How can a small protein hold on to a surface where exposed leucines lie among histidines, hydrogen-bonding groups and charges? It has to cover the greasy side chains while finding partners for the polar groups it takes away from water. This is the problem posed by a largely helical site on a Tsi6 domain-containing protein from Azospirillum.

The target sequence, which may be one domain of the protein: MPDIATTDELRRLIAQAQAGVAALARREPENSWLTSIQRQLDHVDGAARDGATRLDRADELNFGLLASHYVDDVDPALAAELHAISAATRRLFGG

The starting design, a minibinder of 94 residues: GTIKLLEEEREITLKSGTKIKVKITAVIAPKRIPEVEVNDDGTITVKNKYKAKDEEQARERAENDADTIVSMIKRFLDKGEKEELKEYFSNLLQ

All structures and outcomes here are computed predictions, and none has been measured. Each mutant is made from the best design so far and compared with it.

What happens on changing the binder's aspartate 65 to threonine, in its first helix?

Result: Predicted affinity is far lower, and Asp65 stays. The aspartate lies against target Leu65 and hydrogen-bonds to target Ser68, whereas the mutant cannot be placed reliably on the target. Threonine, uncharged and branched near the backbone, probably cannot reproduce that bond.

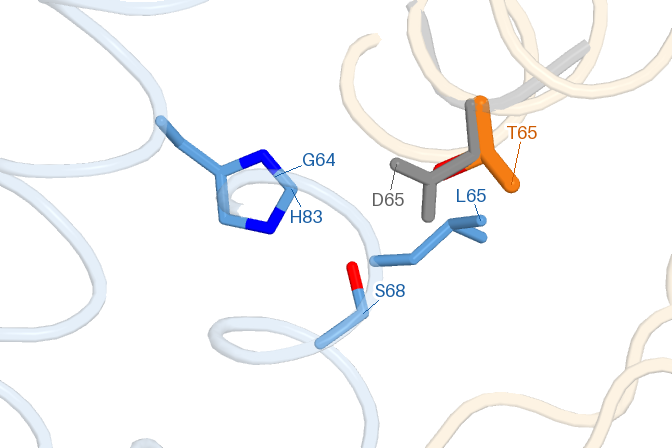
Aspartate 65 to threonine, overlaid on the earlier pose, with the old side chain gray, the new one orange, and target Gly64, Leu65, Ser68 and His83 blue. Throughout, dashed lines are the polar contacts of just the one model drawn; the description keeps to bonds found in a majority of the models.

What about arginine 61 to tyrosine, in the same helix?

Result: This is expected to help greatly, and Tyr61 is carried forward. Arginine forms a salt bridge with target Asp72 and rests against target His83. Tyrosine gives up the bridge, keeps the histidine contact and hydrogen-bonds to the backbone of target Ala80, while binder Asn64 gains a bond to His83. A rigid aromatic ring may suit the histidine better than a flexible, charged chain.

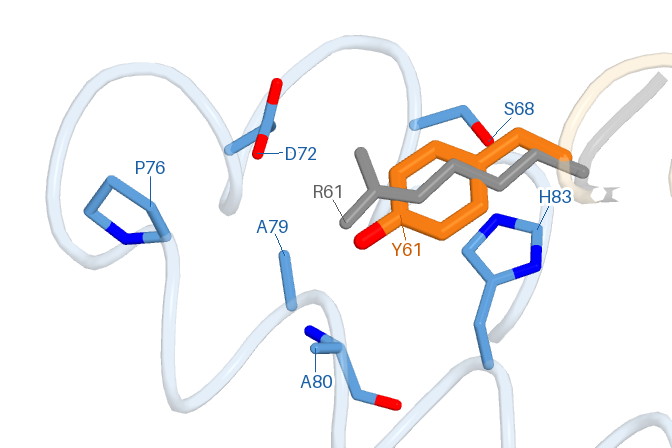
Arginine 61 to tyrosine, with target Asp72, Ala80 and His83.

How does the first helix respond to changing serine 71 to proline?

Result: Predicted affinity is higher, so Pro71 joins Tyr61. Both serine and proline only graze target Asp59, so the local contact does not explain the gain. Binder Met72 now reaches target Leu65, which suggests that proline, usually disruptive in a helix, adjusts how its neighbor is presented.

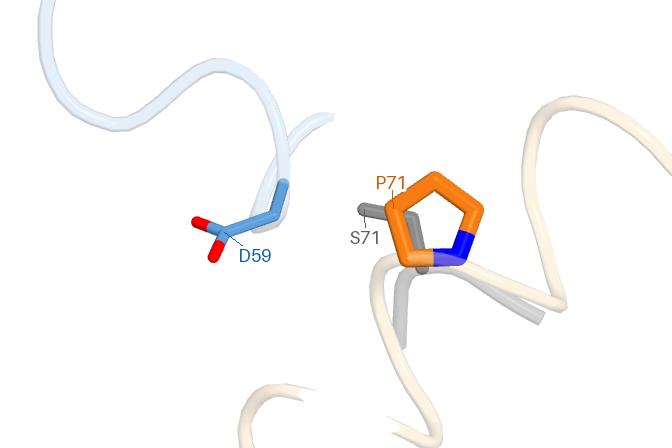
Serine 71 to proline, beside target Asp59.

What follows from changing asparagine 64 to methionine, also in that helix?

Result: The replacement is expected to hurt badly and is dropped. Asparagine hydrogen-bonds to target His83 and Arg90; methionine still touches His83 but makes neither bond. Binder Met72 also leaves target Leu65, and binder Arg75 loses its bond to the backbone of target Asp59. Nonpolar contact seems a poor substitute for the amide.

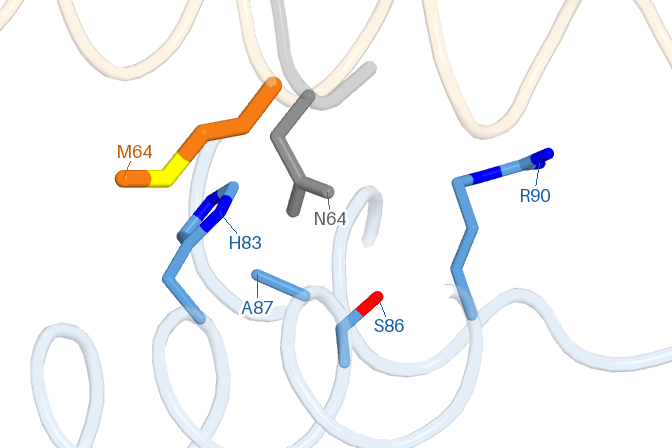
Asparagine 64 to methionine, with target His83, Ser86 and Arg90.

In the binder's third strand, what is the effect of isoleucine 33 to serine?

Result: Predicted affinity is about the same, and Ile33 remains. Isoleucine has no consistent contact with the target, and serine only brushes target His69. A new hydrogen bond from binder Asp65 to target His83 brings no evident benefit. Position 33 appears peripheral.

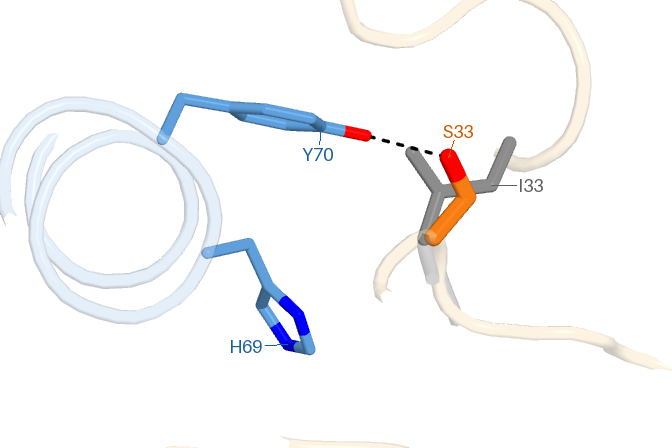
Isoleucine 33 to serine, near target His69 and Tyr70.

With Pro71 present, what comes of returning tyrosine 61 to arginine?

Result: Predicted affinity is much lower, so Tyr61 is retained. Both residues contact target His83, and arginine restores the salt bridge to target Asp72. However, binder Tyr50, Asn64 and Met72 lose their packing against target His69, His83 and Asn62, respectively. The ring may help seat the wider interface, a benefit that the salt bridge does not match.

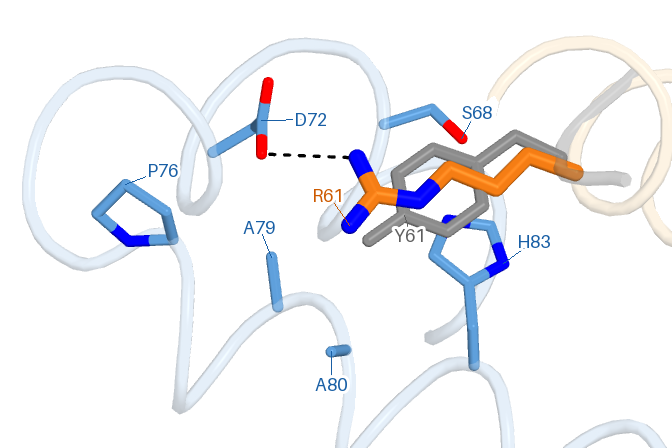
Tyrosine 61 to arginine, with target Ser68, Asp72 and His83.

What if the second helix takes two replacements, tyrosine 88 to threonine and leucine 92 to phenylalanine?

Result: Together they are expected to hurt severely, and neither is kept. Tyr88 hydrogen-bonds to target Asn62, while Leu92 covers target Leu65 and Leu66 and makes a backbone hydrogen bond with target Trp33. The mutant has no dependable bound model. Threonine may be too short or phenylalanine too bulky, but their effects cannot be separated.

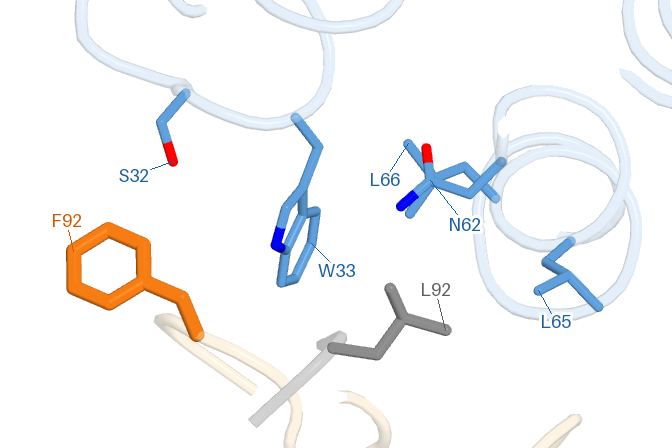
Leucine 92 to phenylalanine, overlaid on the earlier pose, with target Trp33, Leu65 and Leu66.

How does a single replacement there, tyrosine 88 to leucine, fare?

Result: Predicted affinity is lower, and Tyr88 stays. Leucine loses the bond to target Asn62 and finds no lasting contact of its own, although binder Phe89 now meets target Leu65. Tyrosine's reach and hydroxyl group are probably what this position needs.

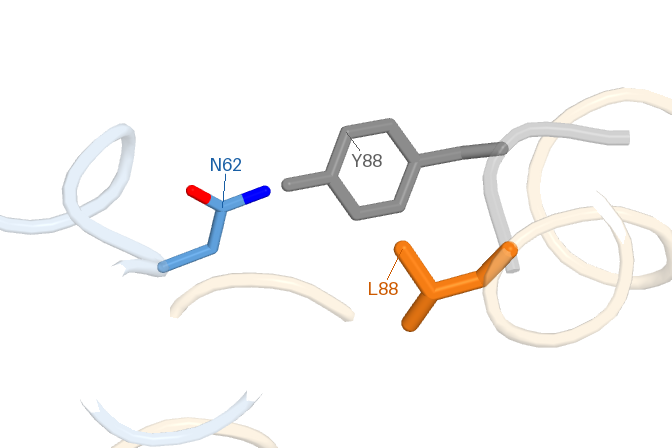
Tyrosine 88 to leucine, beside target Asn62.

In the loop at the binder's end, what does leucine 93 to methionine do?

Result: Predicted affinity is essentially unchanged, and Leu93 is retained. Leucine lies against target Trp33 and His69, methionine against target His69 and Tyr70. This aromatic patch seems to accept either hydrophobic side chain, with one contact traded for another.

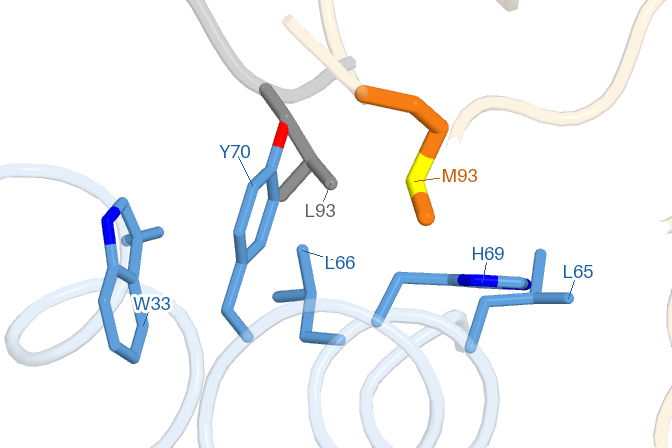
Leucine 93 to methionine, with target Trp33, His69 and Tyr70.

Back in the first helix, what is the effect of arginine 75 to aspartate?

Result: This mutant's predicted affinity is far lower, and it is set aside. Arginine lies along target Asp59 and Glu60, forming a salt bridge with Asp59 and a hydrogen bond to its backbone. With aspartate, the modelled placement becomes uncertain. The likely cause is a short, negative side chain facing an already acidic loop.

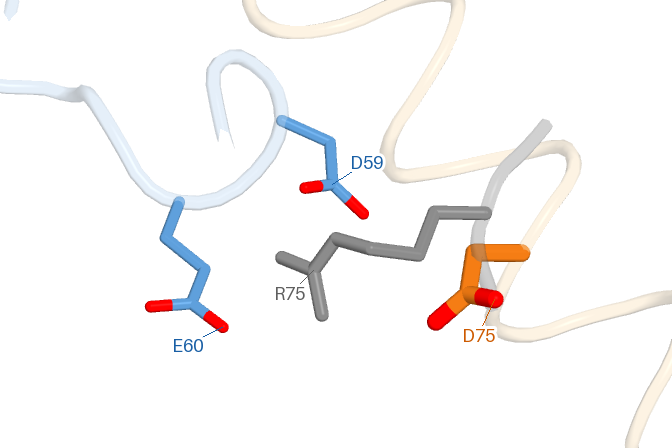
Arginine 75 to aspartate, with target Asp59 and Glu60.

What happens when a binder loop changes from arginine 32 to glycine?

Result: The replacement is expected to make little difference, and Arg32 stays. The hydrogen bond to target His69 comes from this residue's backbone, and glycine makes it too. That probably explains why the side chain is dispensable in this design.

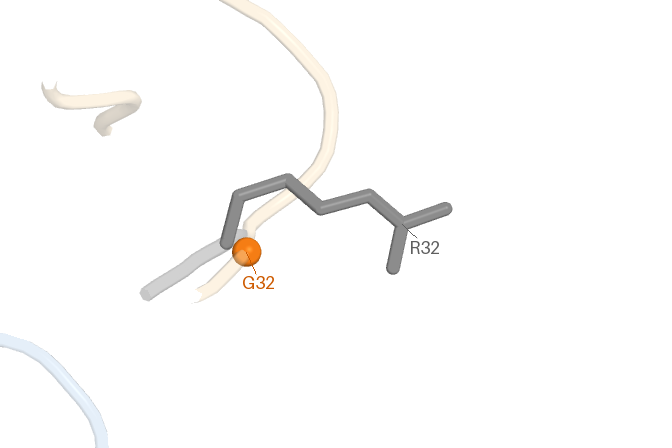
Arginine 32 to glycine, with no target residue near enough to be drawn.

What about tyrosine 50 to glutamine in the fourth strand, together with lysine 51 to asparagine in the adjoining loop?

Result: The pair is expected to hurt greatly and is not carried forward. Tyr50 rests against target Ser68 and His69, and Lys51 forms a salt bridge with target Asp73. The mutant yields no trustworthy complex. Losing the aromatic surface, the positive charge or both could be responsible.

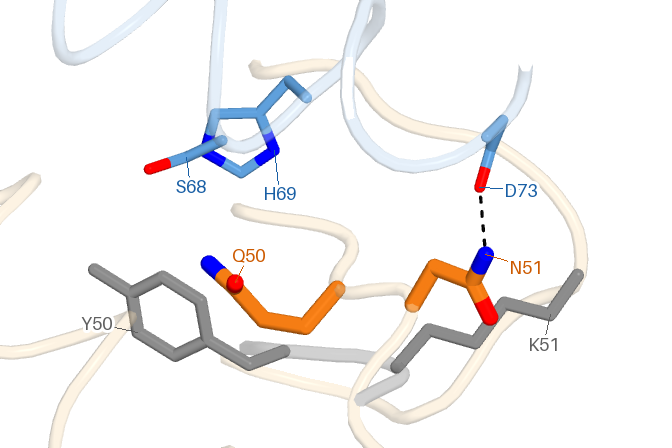
Tyrosine 50 to glutamine and lysine 51 to asparagine, with target Ser68, His69 and Asp73.

How does asparagine 64 to tyrosine fare in the first helix?

Result: Predicted affinity is much lower, so Asn64 remains. Its bonds to target His83 and Arg90 give way to a model too uncertain to interpret. Since methionine also does poorly here, the position probably calls for a compact polar group; tyrosine's hydroxyl would sit much farther out.

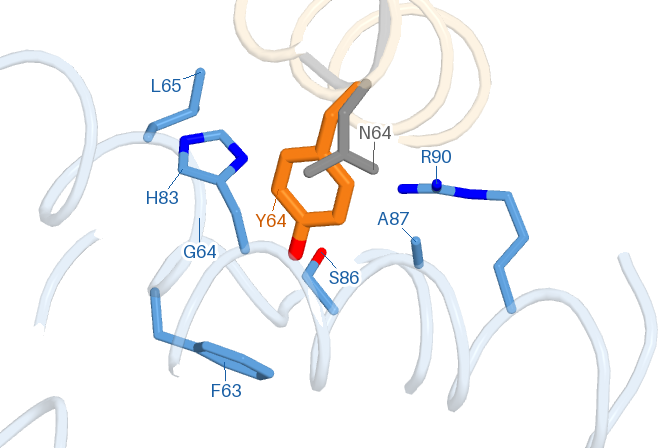
Asparagine 64 to tyrosine, overlaid on the earlier pose, with target His83, Ser86 and Arg90.

Farther along that helix, what comes of isoleucine 69 to tyrosine?

Result: It is expected to hurt substantially, and Ile69 is kept. Isoleucine makes a hydrophobic contact with target Leu65, while the mutant finds no convincing position on the target. A long ring with a polar tip may crowd the binder residues gathered around that leucine.

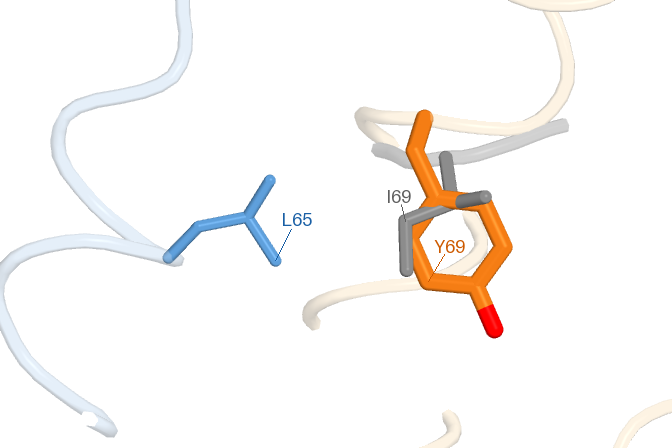
Isoleucine 69 to tyrosine, overlaid on the earlier pose, with target Leu65.

What if both helices change, with aspartate 67 to tyrosine and tyrosine 88 to glutamine?

Result: Predicted affinity is far lower, and both replacements are discarded. Asp67 lies against target Arg90, a complementary charge, and Tyr88 bonds to target Asn62. The mutant's contacts cannot be assigned with confidence. The earlier leucine mutant suggests that losing Tyr88 contributes, but the share due to position 67 is unknown.

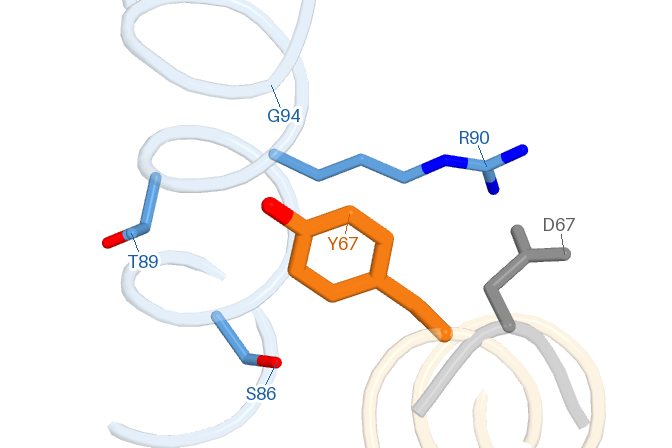
Aspartate 67 to tyrosine, with target Ser86, Thr89 and Arg90.

What does tyrosine 61 to threonine do in the first helix?

Result: This is expected to hurt considerably, and Tyr61 stays. Tyrosine leans on target His83, whereas the threonine mutant has no reliable docking arrangement. Threonine retains a hydroxyl but lacks reach, and arginine has reach but no ring, so the comparisons point toward a large aromatic side chain.

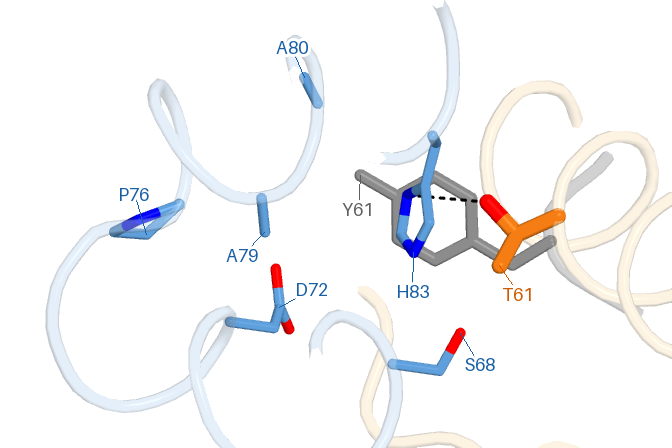
Tyrosine 61 to threonine, with target Asp72, Ala80 and His83.

What follows from proline 34 to isoleucine in the third strand, combined with alanine 52 to glycine in a loop?

Result: Predicted affinity is higher, and both replacements are kept. Proline touches target His69, while isoleucine contacts target Leu65. Alanine just skims target Asp72, and glycine has no persistent contact. Binder Asn48 gains a hydrogen bond to target His69. Binder Arg32 trades the bond from its own backbone for one to the backbone of His69 and meets target Tyr70, while binder Met72 leaves target Leu65. Better hydrophobic coverage or a more flexible loop could underlie the gain, but neither replacement is tested alone.

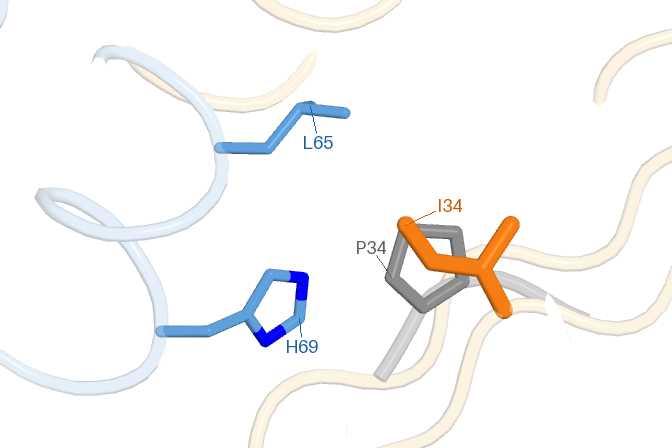
Proline 34 to isoleucine, with target Leu65 and His69.

This last mutant is the best design overall. It carries Ile34, Gly52, Tyr61 and Pro71, its interface is modelled with confidence, and its predicted affinity is far higher than that of the start.

Its sequence: GTIKLLEEEREITLKSGTKIKVKITAVIAPKRIIEVEVNDDGTITVKNKYKGKDEEQAREYAENDADTIVPMIKRFLDKGEKEELKEYFSNLLQ

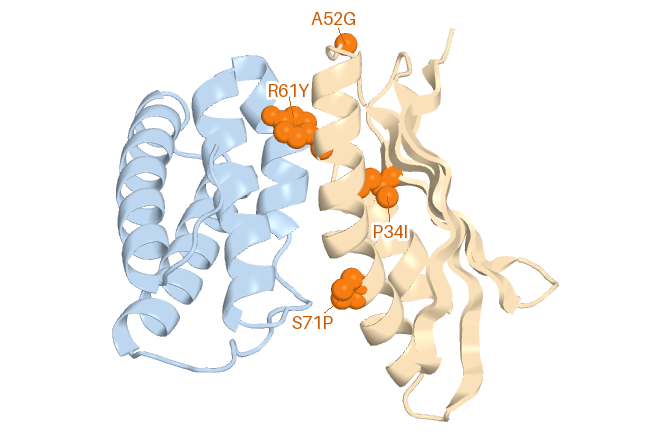
The whole final complex, with the target pale blue, the binder pale orange and the side chains that differ from the start as orange spheres.

What, then, does this target want from a binder? The predictions favor a hydrophobic center, with binder Ile34, Ile69 and Leu92 around target Leu65, and leucine or methionine at binder position 93 beside target His69. They favor tyrosine at position 61 against target His83, where in the final model it also hydrogen-bonds to target Asp72. Pro71 seems to help indirectly, while the support for Ile34 with Gly52, and for Tyr50 with Lys51, applies only to each pair.

Around that center, the predictions favor closely matched polar partners: binder Asn64 for target His83, binder Asp65 for target Ser68, binder Tyr88 for target Asn62, and a positive Arg75 for the target's acidic Asp59 and Glu60. Binder positions 32 and 33 tolerate the replacements tried, although Arg32 makes more contacts in the final design, including a salt bridge to target Asp73. The changes to avoid, by these predictions, are bulkier side chains at 64 or 69, threonine at 65, a negative charge at 75, and loss of the tyrosine at 61 or 88.